The target is the lactose-specific EIIA component of a bacterial phosphotransferase system, from Vagococcus, a protein that passes phosphate along a relay that powers lactose uptake.

Target sequence: MDQQMQAFQIIAKAGDAFSKQMEAISLAGDNQFEKAEELLESAKEDLNAAHQVQTDILTAEAQGTPMETTPIIVHAQDHLTKAMMGDFFVREQIKLYKRIEKLENK

The binder is an antibody Fv, a heavy and a light variable domain. Residues are numbered by simple count along each chain, not by an antibody scheme.

Starting design: VH: QVQLQQSGAELVRPGTSVKVSCKASGYTFTLYRMEWIKQRPGQGLEWIGVIITEDDLMNYNEKFRVKATLTADKSSSTAYMQLSSLTSDDSAVYFCARSSLYYWGQGTLVTVSA VL: DIVMTQAAPSVPVTPGESVSISCRSSKSLQQKNSKAQLFWFLQRPGQSPQVLIYRADTKASGVPDRFSGSGSGTAFTLRISRVEAEDVGVYYCMQDLEVPITFGSGTRLEIK

The predicted pose of the binder on its target:
């Protein structure tokens, strides 16, 4: 199992999630909430895929295949964490945009 | 208004190099990686590789590791692919595509002819 | 490398009819807790590829409801109900479970 390739997969899939999260904020700022939420659901699937790669690494380590901690592996964890926090913060920001829309329509 | 504008067609001689550009607009360049895809005339699609524009990290299809070099210029929001030691097998249309592959460049025809 | 196989190089169809396009992979594209990493594209003549389906069954933005994807593991199907003239082109499946990303050889949809 090529750990460098796994790190690239985490970076790619977490990056897909994060970019969709940023696009969802933009859509929500334009009151396109249904599209924003659809995009967040797609981002969640990317995040699940990235998590699965990480889980595979951790499972292999628990079964006696040691992980070499390299800069690219550490960097991949940064991307994964960013997307995990992004999911939370974007969902909260969408709630704020929905409240703003209600106030604008009074 | 996301747009990927690729450089124009190239007619080049065997043994030379060519550099294809892909200028991105309408989005934050560093939030998305850039994929490169080859299509020979009348044939299917081959993935060349990817550049993670935020990090300048590249991952190549092994078939193209020696042939292709991917770079990105954040200041101009432009990705590049250089093809070296050109042969007739390199004659193809080359696409750039932004991650999630929803947005594609228009393609750059490279023709290698003696 | 994961080999993607589209057994039919072309499929003729009469406008208004439904058609199915098949794709098989040499390895399961299913992740344990995630959807299959299988994607469908349409390339119309003279155009860039256009994504139709993400992760086996999720339509991309702006794709008509007559397109749907299904399948899991190693076998996948793109269904086009009530085919229209604008659906002419070559349909590719693709996987991004593993690098290198690989495409099927394509299935050309032809209107009779």
């Amino acid at each position: 199992m090529d750990q460098q390739m796994q790190a690239f997969q985490i970076i790619a899939k977490a990056g897909d999630a994060f970019s969709k999260q940023m696009e969802a904020i933009s859509l929500a700022g334009d009151n396109q909430f249904e599209k924003a939420e659809e995009l967040l659901e797609s981002a969640k699937e990317d995040l699940n895929a990235a998590h699965q790669v990480q889980t595979d690494i951790l499972t292999a380590e628990a079964q006696g295949t040691p992980m070499e901690t390299t800069p690219i592996i550490v960097h991949a964890q940064d991307h994964l964490t960013k997307a995990m926090m992004g999911d939370f913060f974007v969902r909260e920001q969408i709630k704020l945009y929905k409240r703003i829309e209600k106030l604008e329509n009074k | 208004q996301v747009q990927l504008q690729q450089s124009g067609a190239e007619l080049v001689r065997p043994g030379t190099s060519v550099k294809v550009s892909c200028k991105a607009s309408g989005y934050t360049f560093t939030l998305y990686r850039m994929e490169w895809i080859k299509q020979r005339p009348g044939q299917g699609l081959e993935w060349i590789g990817v550049i993670i524009t935020e990090d300048d990290l590249m991952n190549y299809n092994e078939k193209f590791r020696v042939k292709a070099t991917l770079t990105a210029d954040k200041s101009s929001s432009t990705a590049y692919m250089q093809l070296s030691s050109l042969t007739s097998d390199d004659s193809a249309v080359y696409f750039c595509a932004r991650s999630s592959l929803y947005y594609w460049g228009q393609g750059t025809l490279v023709t290698v002819s003696a | 490398d994961i080999v993607m196989t589209q057994a039919a190089p072309s499929v003729p169809v009469t406008p208004g009819e439904s058609v199915s396009i098949s794709c098989r992979s040499s390895k399961s594209l299913q992740q344990k807790n995630s959807k299959a990493q299988l994607f469908w594209f349409l390339q119309r003549p003279g155009q860039s590829p256009q994504v139709l389906i993400y992760r086996a069954d999720t339509k991309a933005s702006g794709v008509p409801d007559r397109f749907s994807g299904s399948g899991s593991g190693t076998a996948f199907t793109l269904r086009i109900s009530r085919v229209e003239a604008e659906d002419v082109g070559v349909y590719y499946c693709m996987q991004d479970l593993e690098v290198p990303i690989t495409f099927g050889s394509g299935t050309r949809l032809e209107i009779k």

The site lies on the target's helices and has two characters. One part is greasy, with target M5, F8, I11, F18, M22 and I72 offering nonpolar side chains. The other is strongly charged: target E38, E41, E45 and D46 form an acidic stretch, D16 and E23 add further acids, and K13, K20 and K82 supply positive charge. Target H75 and H79 sit at another edge.

In the starting design, the heavy chain covers most of the greasy part, while the light chain faces much of the acidic stretch. Both the structures and the outcomes described here are computed, not measured in a laboratory. Each round below compares a variant with the working design, meaning the best one so far.

Round 1: light K35R

Relative to the working design, light K35R is predicted to strengthen the association with the target, and it is carried forward. Position 35 is in CDR-L1, facing the acidic stretch. The original lysine rests against target E45 without a salt bridge; the arginine keeps that packing and adds a salt bridge to E45. Light R55 also gains a salt bridge to E45, and heavy R98 gains one to E23, while light Q37 loses its hydrogen bond to K13. A plausible reason is that arginine, with its broad charged group, pairs more readily with an acid here than lysine does.

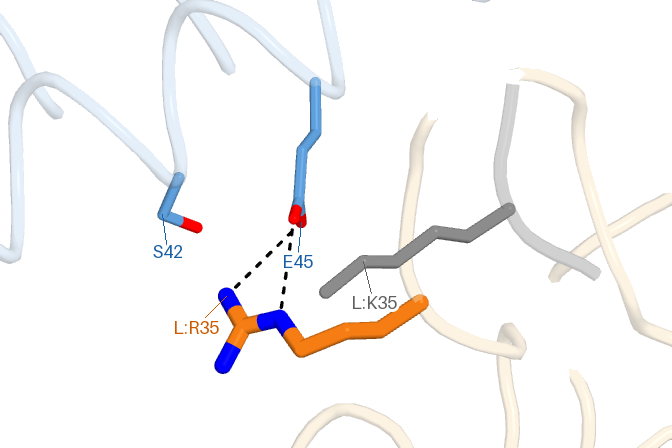
Light K35R in CDR-L1, with the old side chain in gray, the new one in orange and target residues S42 and E45 in blue. Here and below, any dashes link polar atoms that lie close in one sampled model; the text goes by what most predictions agree on, which may be fewer bonds.

Round 2: heavy Y32D, heavy V50N and light L97N

Heavy Y32D, heavy V50N and light L97N together are expected to weaken binding, by a large margin, so the working design stays. Before the change, heavy Y32 in CDR-H1 packs on target S19 and hydrogen-bonds to E23, heavy V50 in CDR-H2 packs on F8, and light L97 in CDR-L3 makes a hydrogen bond to Q9 through its backbone. The variant's model is too uncertain for its new contacts to be read. Aspartate near acidic E23 and polar asparagine near F8 both look like poor matches, but the three substitutions arrive together and their shares cannot be separated.

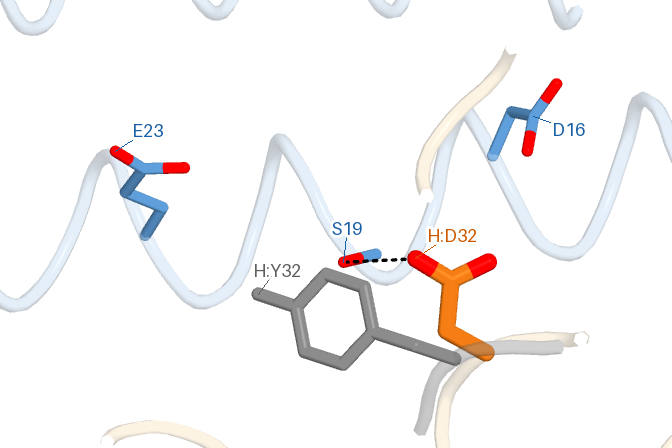
Heavy Y32D in CDR-H1, shown with target residues D16, S19 and E23.

Round 3: light R55K

Given light R55K, the variant is expected to equal the working design in binding the target, and it is not carried forward. Light R55, in CDR-L2, forms salt bridges with target E45 and D46 and packs on E45, although it also sits close to the like-charged K20. Lysine gives up the packing but keeps both salt bridges. The likely reason for the even result is that the positive charge, which both residues carry, is what matters most here.

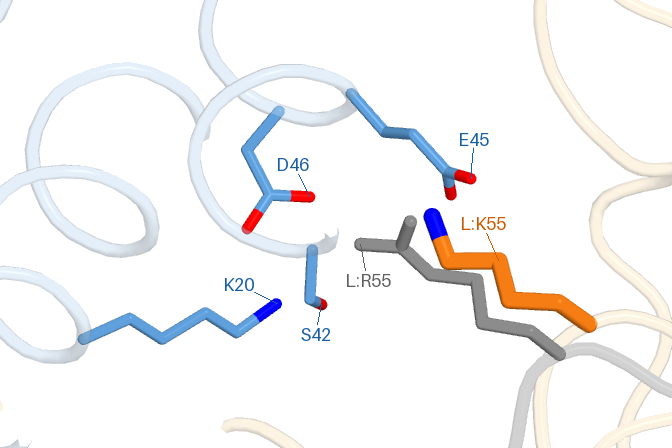
Light R55K in CDR-L2, shown with target residues K20, S42, E45 and D46.

Round 4: heavy N59M

With heavy N59M in place, the complex is predicted to stay as strong as before, so the working design is unchanged. This CDR-H2 residue lies at the greasy part of the site, where the asparagine packs on target F8. Methionine reaches further, touching Q4 and M5 as well as F8, and heavy L57 now packs on F8 too. Extra nonpolar contact would normally be welcome, yet no predicted gain follows, and the contacts do not show why.

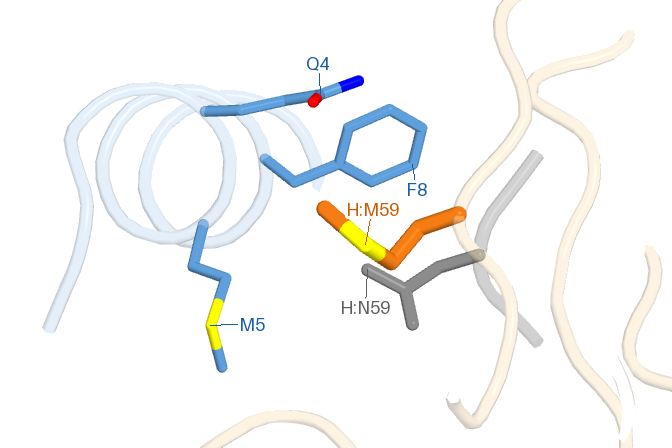
Heavy N59M in CDR-H2, shown with target residues Q4, M5 and F8.

Round 5: heavy E54I

In the heavy E54I variant, recognition of the target is predicted to be equal to that of the working design, which remains in place. Heavy E54, in CDR-H2, forms a salt bridge with target K82. Isoleucine cannot carry that charge, and it makes only slight contact with H79 instead. The even outcome suggests that the salt bridge to K82 adds little overall, perhaps because pairing the two charges costs about as much as it returns.

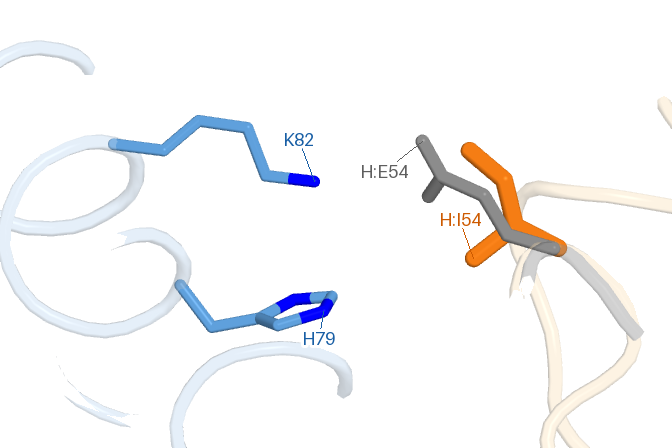
Heavy E54I in CDR-H2, shown with target residues H79 and K82.

Round 6: heavy R33G

The predicted effect of heavy R33G on binding is unfavorable, and strongly so; the substitution is dropped. Heavy R33 sits in CDR-H1 and does three things at once: it packs on target A12, its side chain hydrogen-bonds to the A12 backbone, and it forms a salt bridge with D16. Glycine has no side chain with which to do any of them. Losing both the charge and the bulk probably accounts for the drop, though the variant's own pose is too uncertain to inspect in detail.

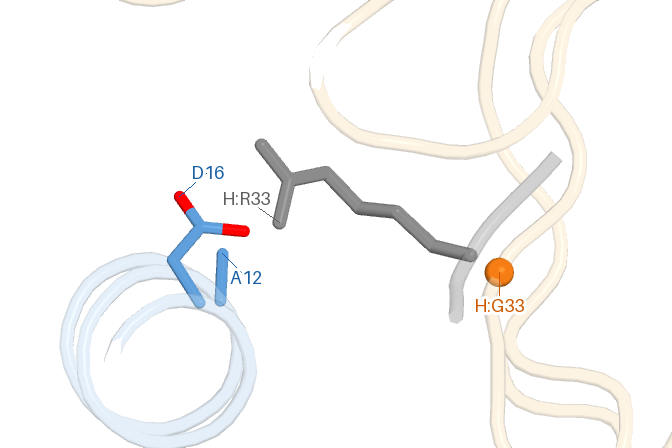
Heavy R33G in CDR-H1, with the variant laid onto the earlier design's pose and target residues A12 and D16 shown.

Round 7: heavy I52Y

Relative to the working design, heavy I52Y is predicted to weaken the association with the target greatly, and it is not kept. Heavy I52 is a CDR-H2 residue packed on target F8 and I11, a nonpolar side chain among nonpolar neighbors. Tyrosine is much larger and carries a polar hydroxyl. It may simply be too big for the space isoleucine occupies, but the model gives no reliable placement for it, so that remains an inference.

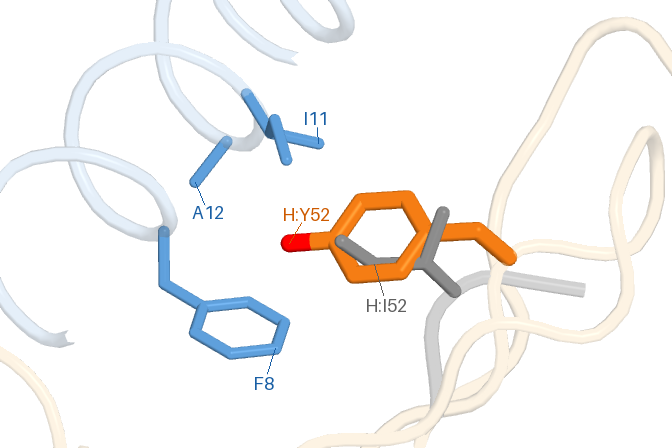
Heavy I52Y in CDR-H2, shown with target residues F8, I11 and A12.

Round 8: heavy R98S

Heavy R98S is expected to leave binding as it is, and the working design keeps its arginine. Heavy R98, in CDR-H3, forms a salt bridge with target E23. Serine is short and uncharged, and it makes no lasting contact with the target. Elsewhere, heavy L31 gains a hydrogen bond to S19 through its backbone, which may offset part of the loss. The salt bridge to E23 appears to be one this interface can do without.

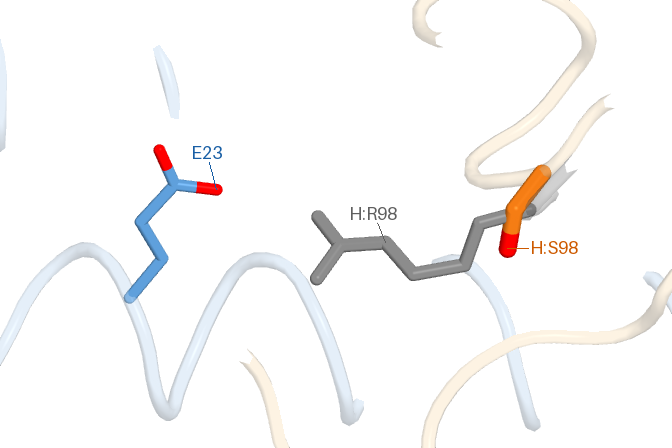
Heavy R98S in CDR-H3, shown with target residue E23.

Round 9: heavy S99D

Given heavy S99D, the variant is expected to match the working design in binding the target, so nothing is carried forward. Heavy S99 neighbors R98 in CDR-H3 and only grazes target D16. The aspartate has no stable contact of its own, and the salt bridge between heavy R98 and E23 disappears as well. An added negative charge near acidic D16 might be expected to hurt, but a side chain that sits clear of the target may have little influence.

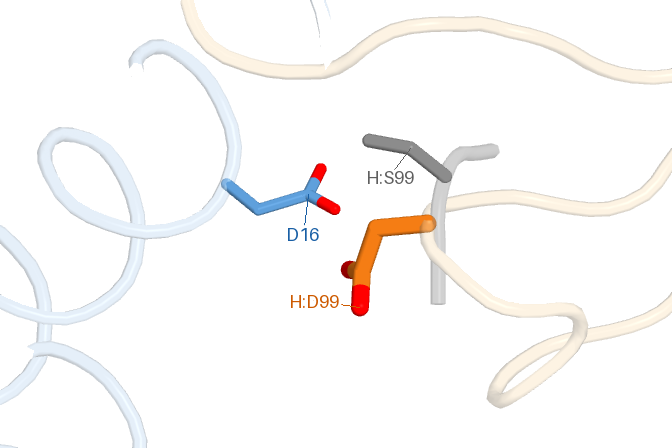
Heavy S99D in CDR-H3, shown with target residue D16.

Round 10: light E98L

With light E98L, the complex is predicted to grow stronger, and the substitution joins the working design. Light E98, in CDR-L3, has only a glancing contact with target Q9 and no charged partner. Leucine packs on Q9 properly. Around it, light R35 gains a salt bridge to E41, light Q37 regains its hydrogen bond to K13, and light Y54 gains one to E38, while light V99 no longer packs on M5. A likely reason is that a nonpolar side chain suits this spot better than a charge with nothing to pair with.

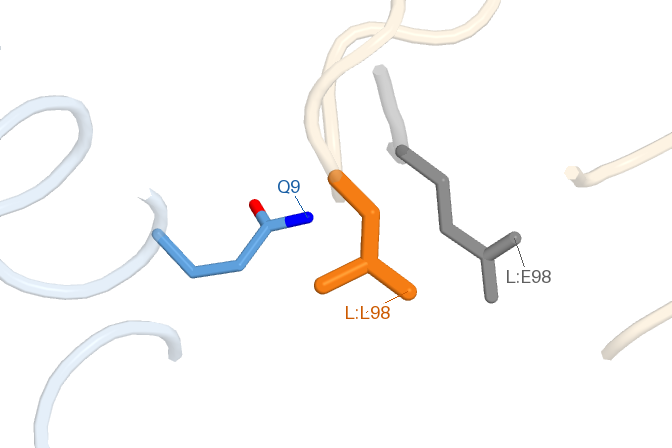
Light E98L in CDR-L3, shown with target residue Q9.

Round 11: light N33L

In the light N33L variant, recognition of the target is predicted to be poorer than in the working design, so the asparagine stays. Light N33, in CDR-L1, barely meets target N48. Leucine packs on N48 and makes a hydrogen bond to it through its backbone, and several CDR-L3 contacts also appear. Against that, light S34 loses its hydrogen bond to N48, and light R35 loses its salt bridge to E41 and its backbone hydrogen bond to E45. Greasy leucine beside polar N48 may be a poor trade, but the mixed contacts do not settle the matter.

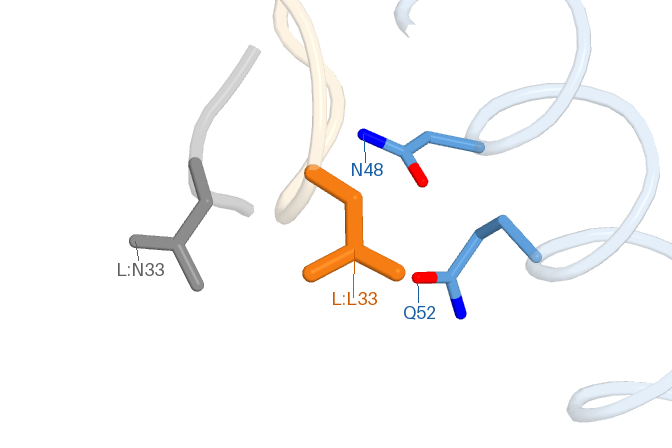
Light N33L in CDR-L1, with the old binder laid onto the new pose and target residues N48 and Q52 shown.

Round 12: heavy L57V

The predicted effect of heavy L57V on binding is unfavorable, and the leucine is retained. Heavy L57, in CDR-H2, packs on target F8 and I72. Valine still touches both, but it is a smaller side chain and probably fills the greasy surface less fully. Contacts farther away fade too: heavy Y32 no longer packs on E23, and the salt bridges from heavy R98 to E23 and from light R35 to E41 are gone.

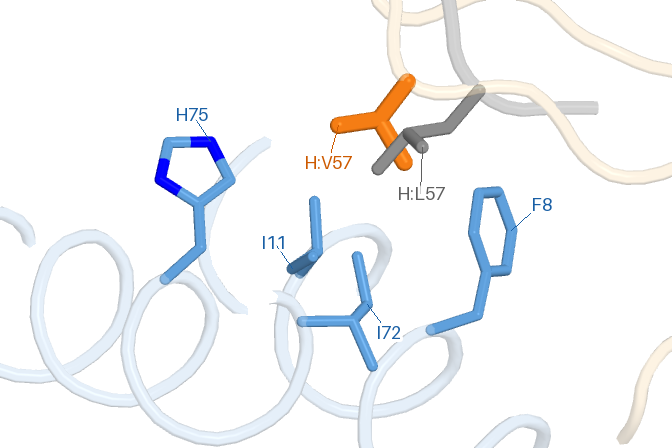
Heavy L57V in CDR-H2, shown with target residues F8, I11, I72 and H75.

Round 13: heavy L57T

Relative to the working design, heavy L57T is predicted to weaken the association with the target by a large margin, and it is set aside. At this same position, threonine keeps its packing on target F8 but loses I72. Light R35 also loses its salt bridge to E41, and light Y54 and R55 lose packing on E38 and S42. Threonine is close to valine in size but carries a polar hydroxyl, so polarity in a greasy spot probably adds to the cost of a smaller side chain.

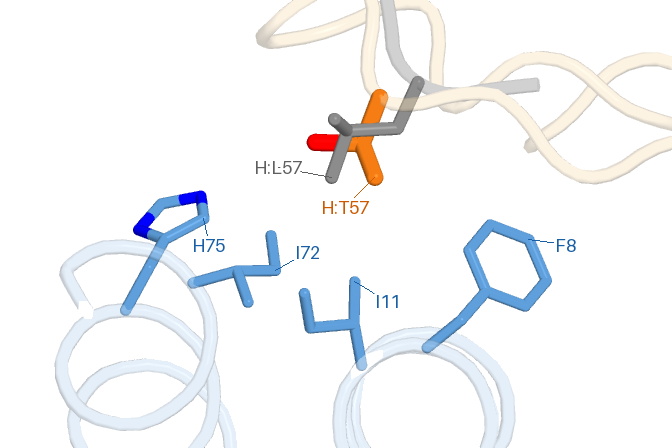
Heavy L57T in CDR-H2, shown with target residues F8, I11, I72 and H75.

Round 14: light Q37E, light Y54F and light L97W

Light Q37E, light Y54F and light L97W together are expected to weaken binding severely, and none is carried forward. Light E37, in CDR-L1, turns a hydrogen bond to target K13 into a salt bridge, which looks attractive on its own. Light Y54, a framework residue, had packed on E38 and hydrogen-bonded to it; phenylalanine, lacking the hydroxyl, keeps no firm contact. Light W97, in CDR-L3, makes a backbone hydrogen bond to Q9, while light R35 loses its salt bridge to E41. The lost tyrosine contacts may contribute, but the substitutions cannot be judged one by one.

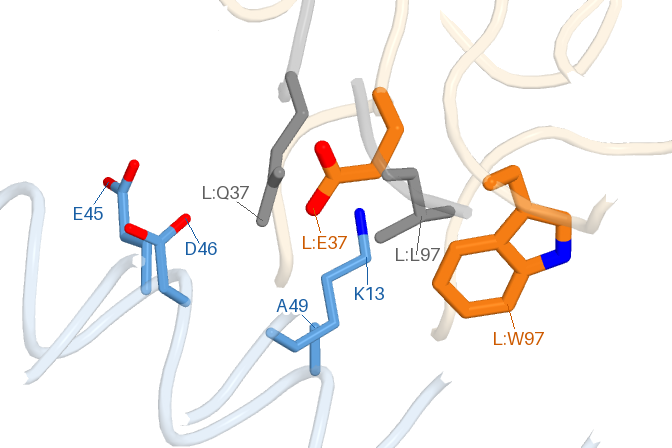
Light Q37E and light L97W, shown with target residues K13, E45, D46 and A49.

Round 15: heavy R33K, light Q31I and light P100Q

Given heavy R33K, light Q31I and light P100Q, the variant is expected to surpass the working design in binding the target, and all three are carried forward. Heavy K33 keeps the packing on target A12 and the salt bridge to D16, giving up only the hydrogen bond to the A12 backbone. Light I31, in CDR-L1, packs on N48 and A49 where glutamine had packed on Q52. Light Q100, in CDR-L3, just brushes M5. Isoleucine beside A49 is a sensible nonpolar pairing, but the gain belongs to the set, and no single substitution can claim it.

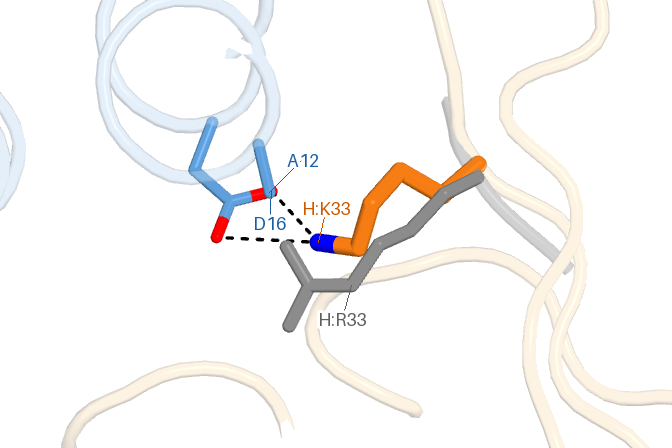
Heavy R33K in CDR-H1, shown with target residues A12 and D16.

Round 16: light R55Q

Owing to light R55Q, the complex is predicted to weaken, so the arginine stays. Light R55 forms salt bridges with target E45 and D46. Glutamine still packs on E45 and S42 and hydrogen-bonds to S42, through both its side chain and its backbone, yet it has no charge to offer the two acids. Lysine at this position was predicted to do as well as arginine, so the missing positive charge is the likeliest reason for the decline.

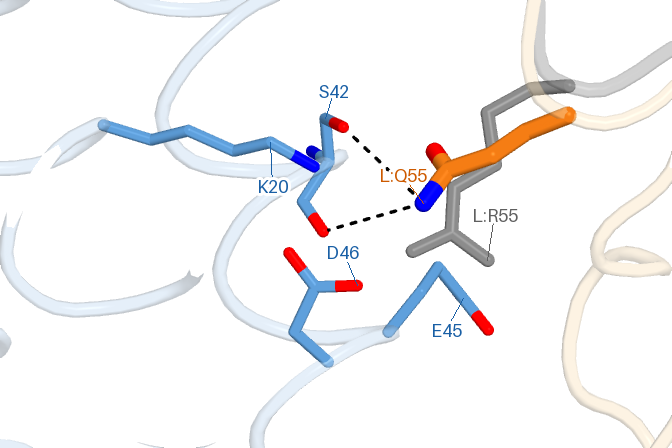
Light R55Q in CDR-L2, shown with target residues K20, S42, E45 and D46.

Round 17: heavy D55R, light Y54I and light L98I

In the variant carrying heavy D55R, light Y54I and light L98I, recognition of the target is predicted to be far poorer than in the working design, which stands. Heavy D55, in CDR-H2, hydrogen-bonds to target H75 and H79 and packs on H75; light Y54 packs on E38 and hydrogen-bonds to it; light L98 packs on Q9. None of the replacements can be placed reliably. Reversing the charge beside the two histidines is a plausible source of trouble, but the blame cannot be divided among the three.

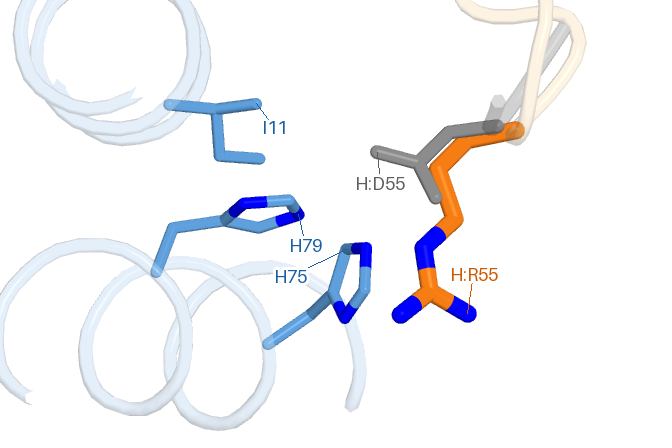
Heavy D55R in CDR-H2, with the variant laid onto the earlier design's pose and target residues I11, H75 and H79 shown.

The overall best

The best design is the one reached in round 15. It carries light K35R, light E98L, heavy R33K, light Q31I and light P100Q, and it is predicted to bind far better than the starting design.

Final design: VH: QVQLQQSGAELVRPGTSVKVSCKASGYTFTLYKMEWIKQRPGQGLEWIGVIITEDDLMNYNEKFRVKATLTADKSSSTAYMQLSSLTSDDSAVYFCARSSLYYWGQGTLVTVSA VL: DIVMTQAAPSVPVTPGESVSISCRSSKSLQIKNSRAQLFWFLQRPGQSPQVLIYRADTKASGVPDRFSGSGSGTAFTLRISRVEAEDVGVYYCMQDLLVQITFGSGTRLEIK

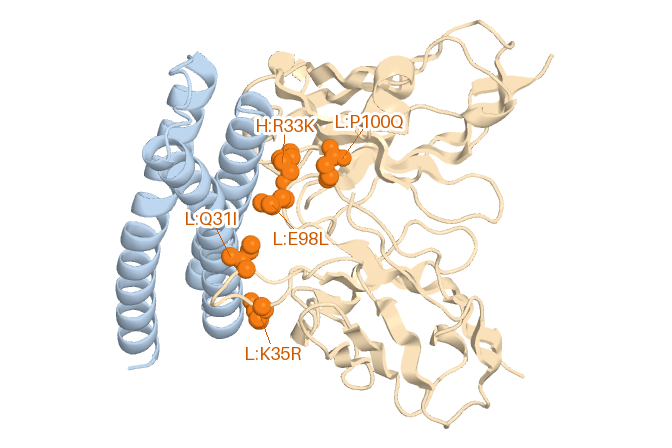
The whole final complex, with the target in pale blue, the binder in pale orange and the side chains that differ from the start as orange spheres.

What this target wants from a binder

The predictions favor a binder that meets the greasy part of the site with well-fitted nonpolar side chains and the acidic stretch with positive charge. On the heavy chain, position 57 wants leucine against target F8 and I72: valine is predicted to be worse and threonine much worse. Position 52 favors isoleucine over bulky tyrosine. Position 33 needs a side chain that reaches A12 and D16; glycine fails badly in the predictions, while lysine appears in an improved set, though its own share is unknown.

On the light chain, position 35 favors arginine over lysine, facing E45 and its acidic neighbors. Position 55 needs a positive charge for E45 and D46, whether from arginine or lysine; neutral glutamine falls short. Position 98 prefers leucine to glutamate beside Q9, and position 33 is better left as asparagine than made leucine.

Some contacts appear to matter less. Replacing heavy E54 or R98 removes a salt bridge with little predicted effect, and heavy N59 and S99 also tolerate the changes tried. A visible contact is therefore not always a valuable one.

Other lessons stay tentative because the substitutions came in groups. Keeping heavy Y32, V50 and D55 and light Y54 and L97 is the cautious choice, since every set that altered them is predicted to do much worse. The things to avoid are lost positive charge opposite the acids, and smaller, polar or oversized side chains where the heavy chain meets F8.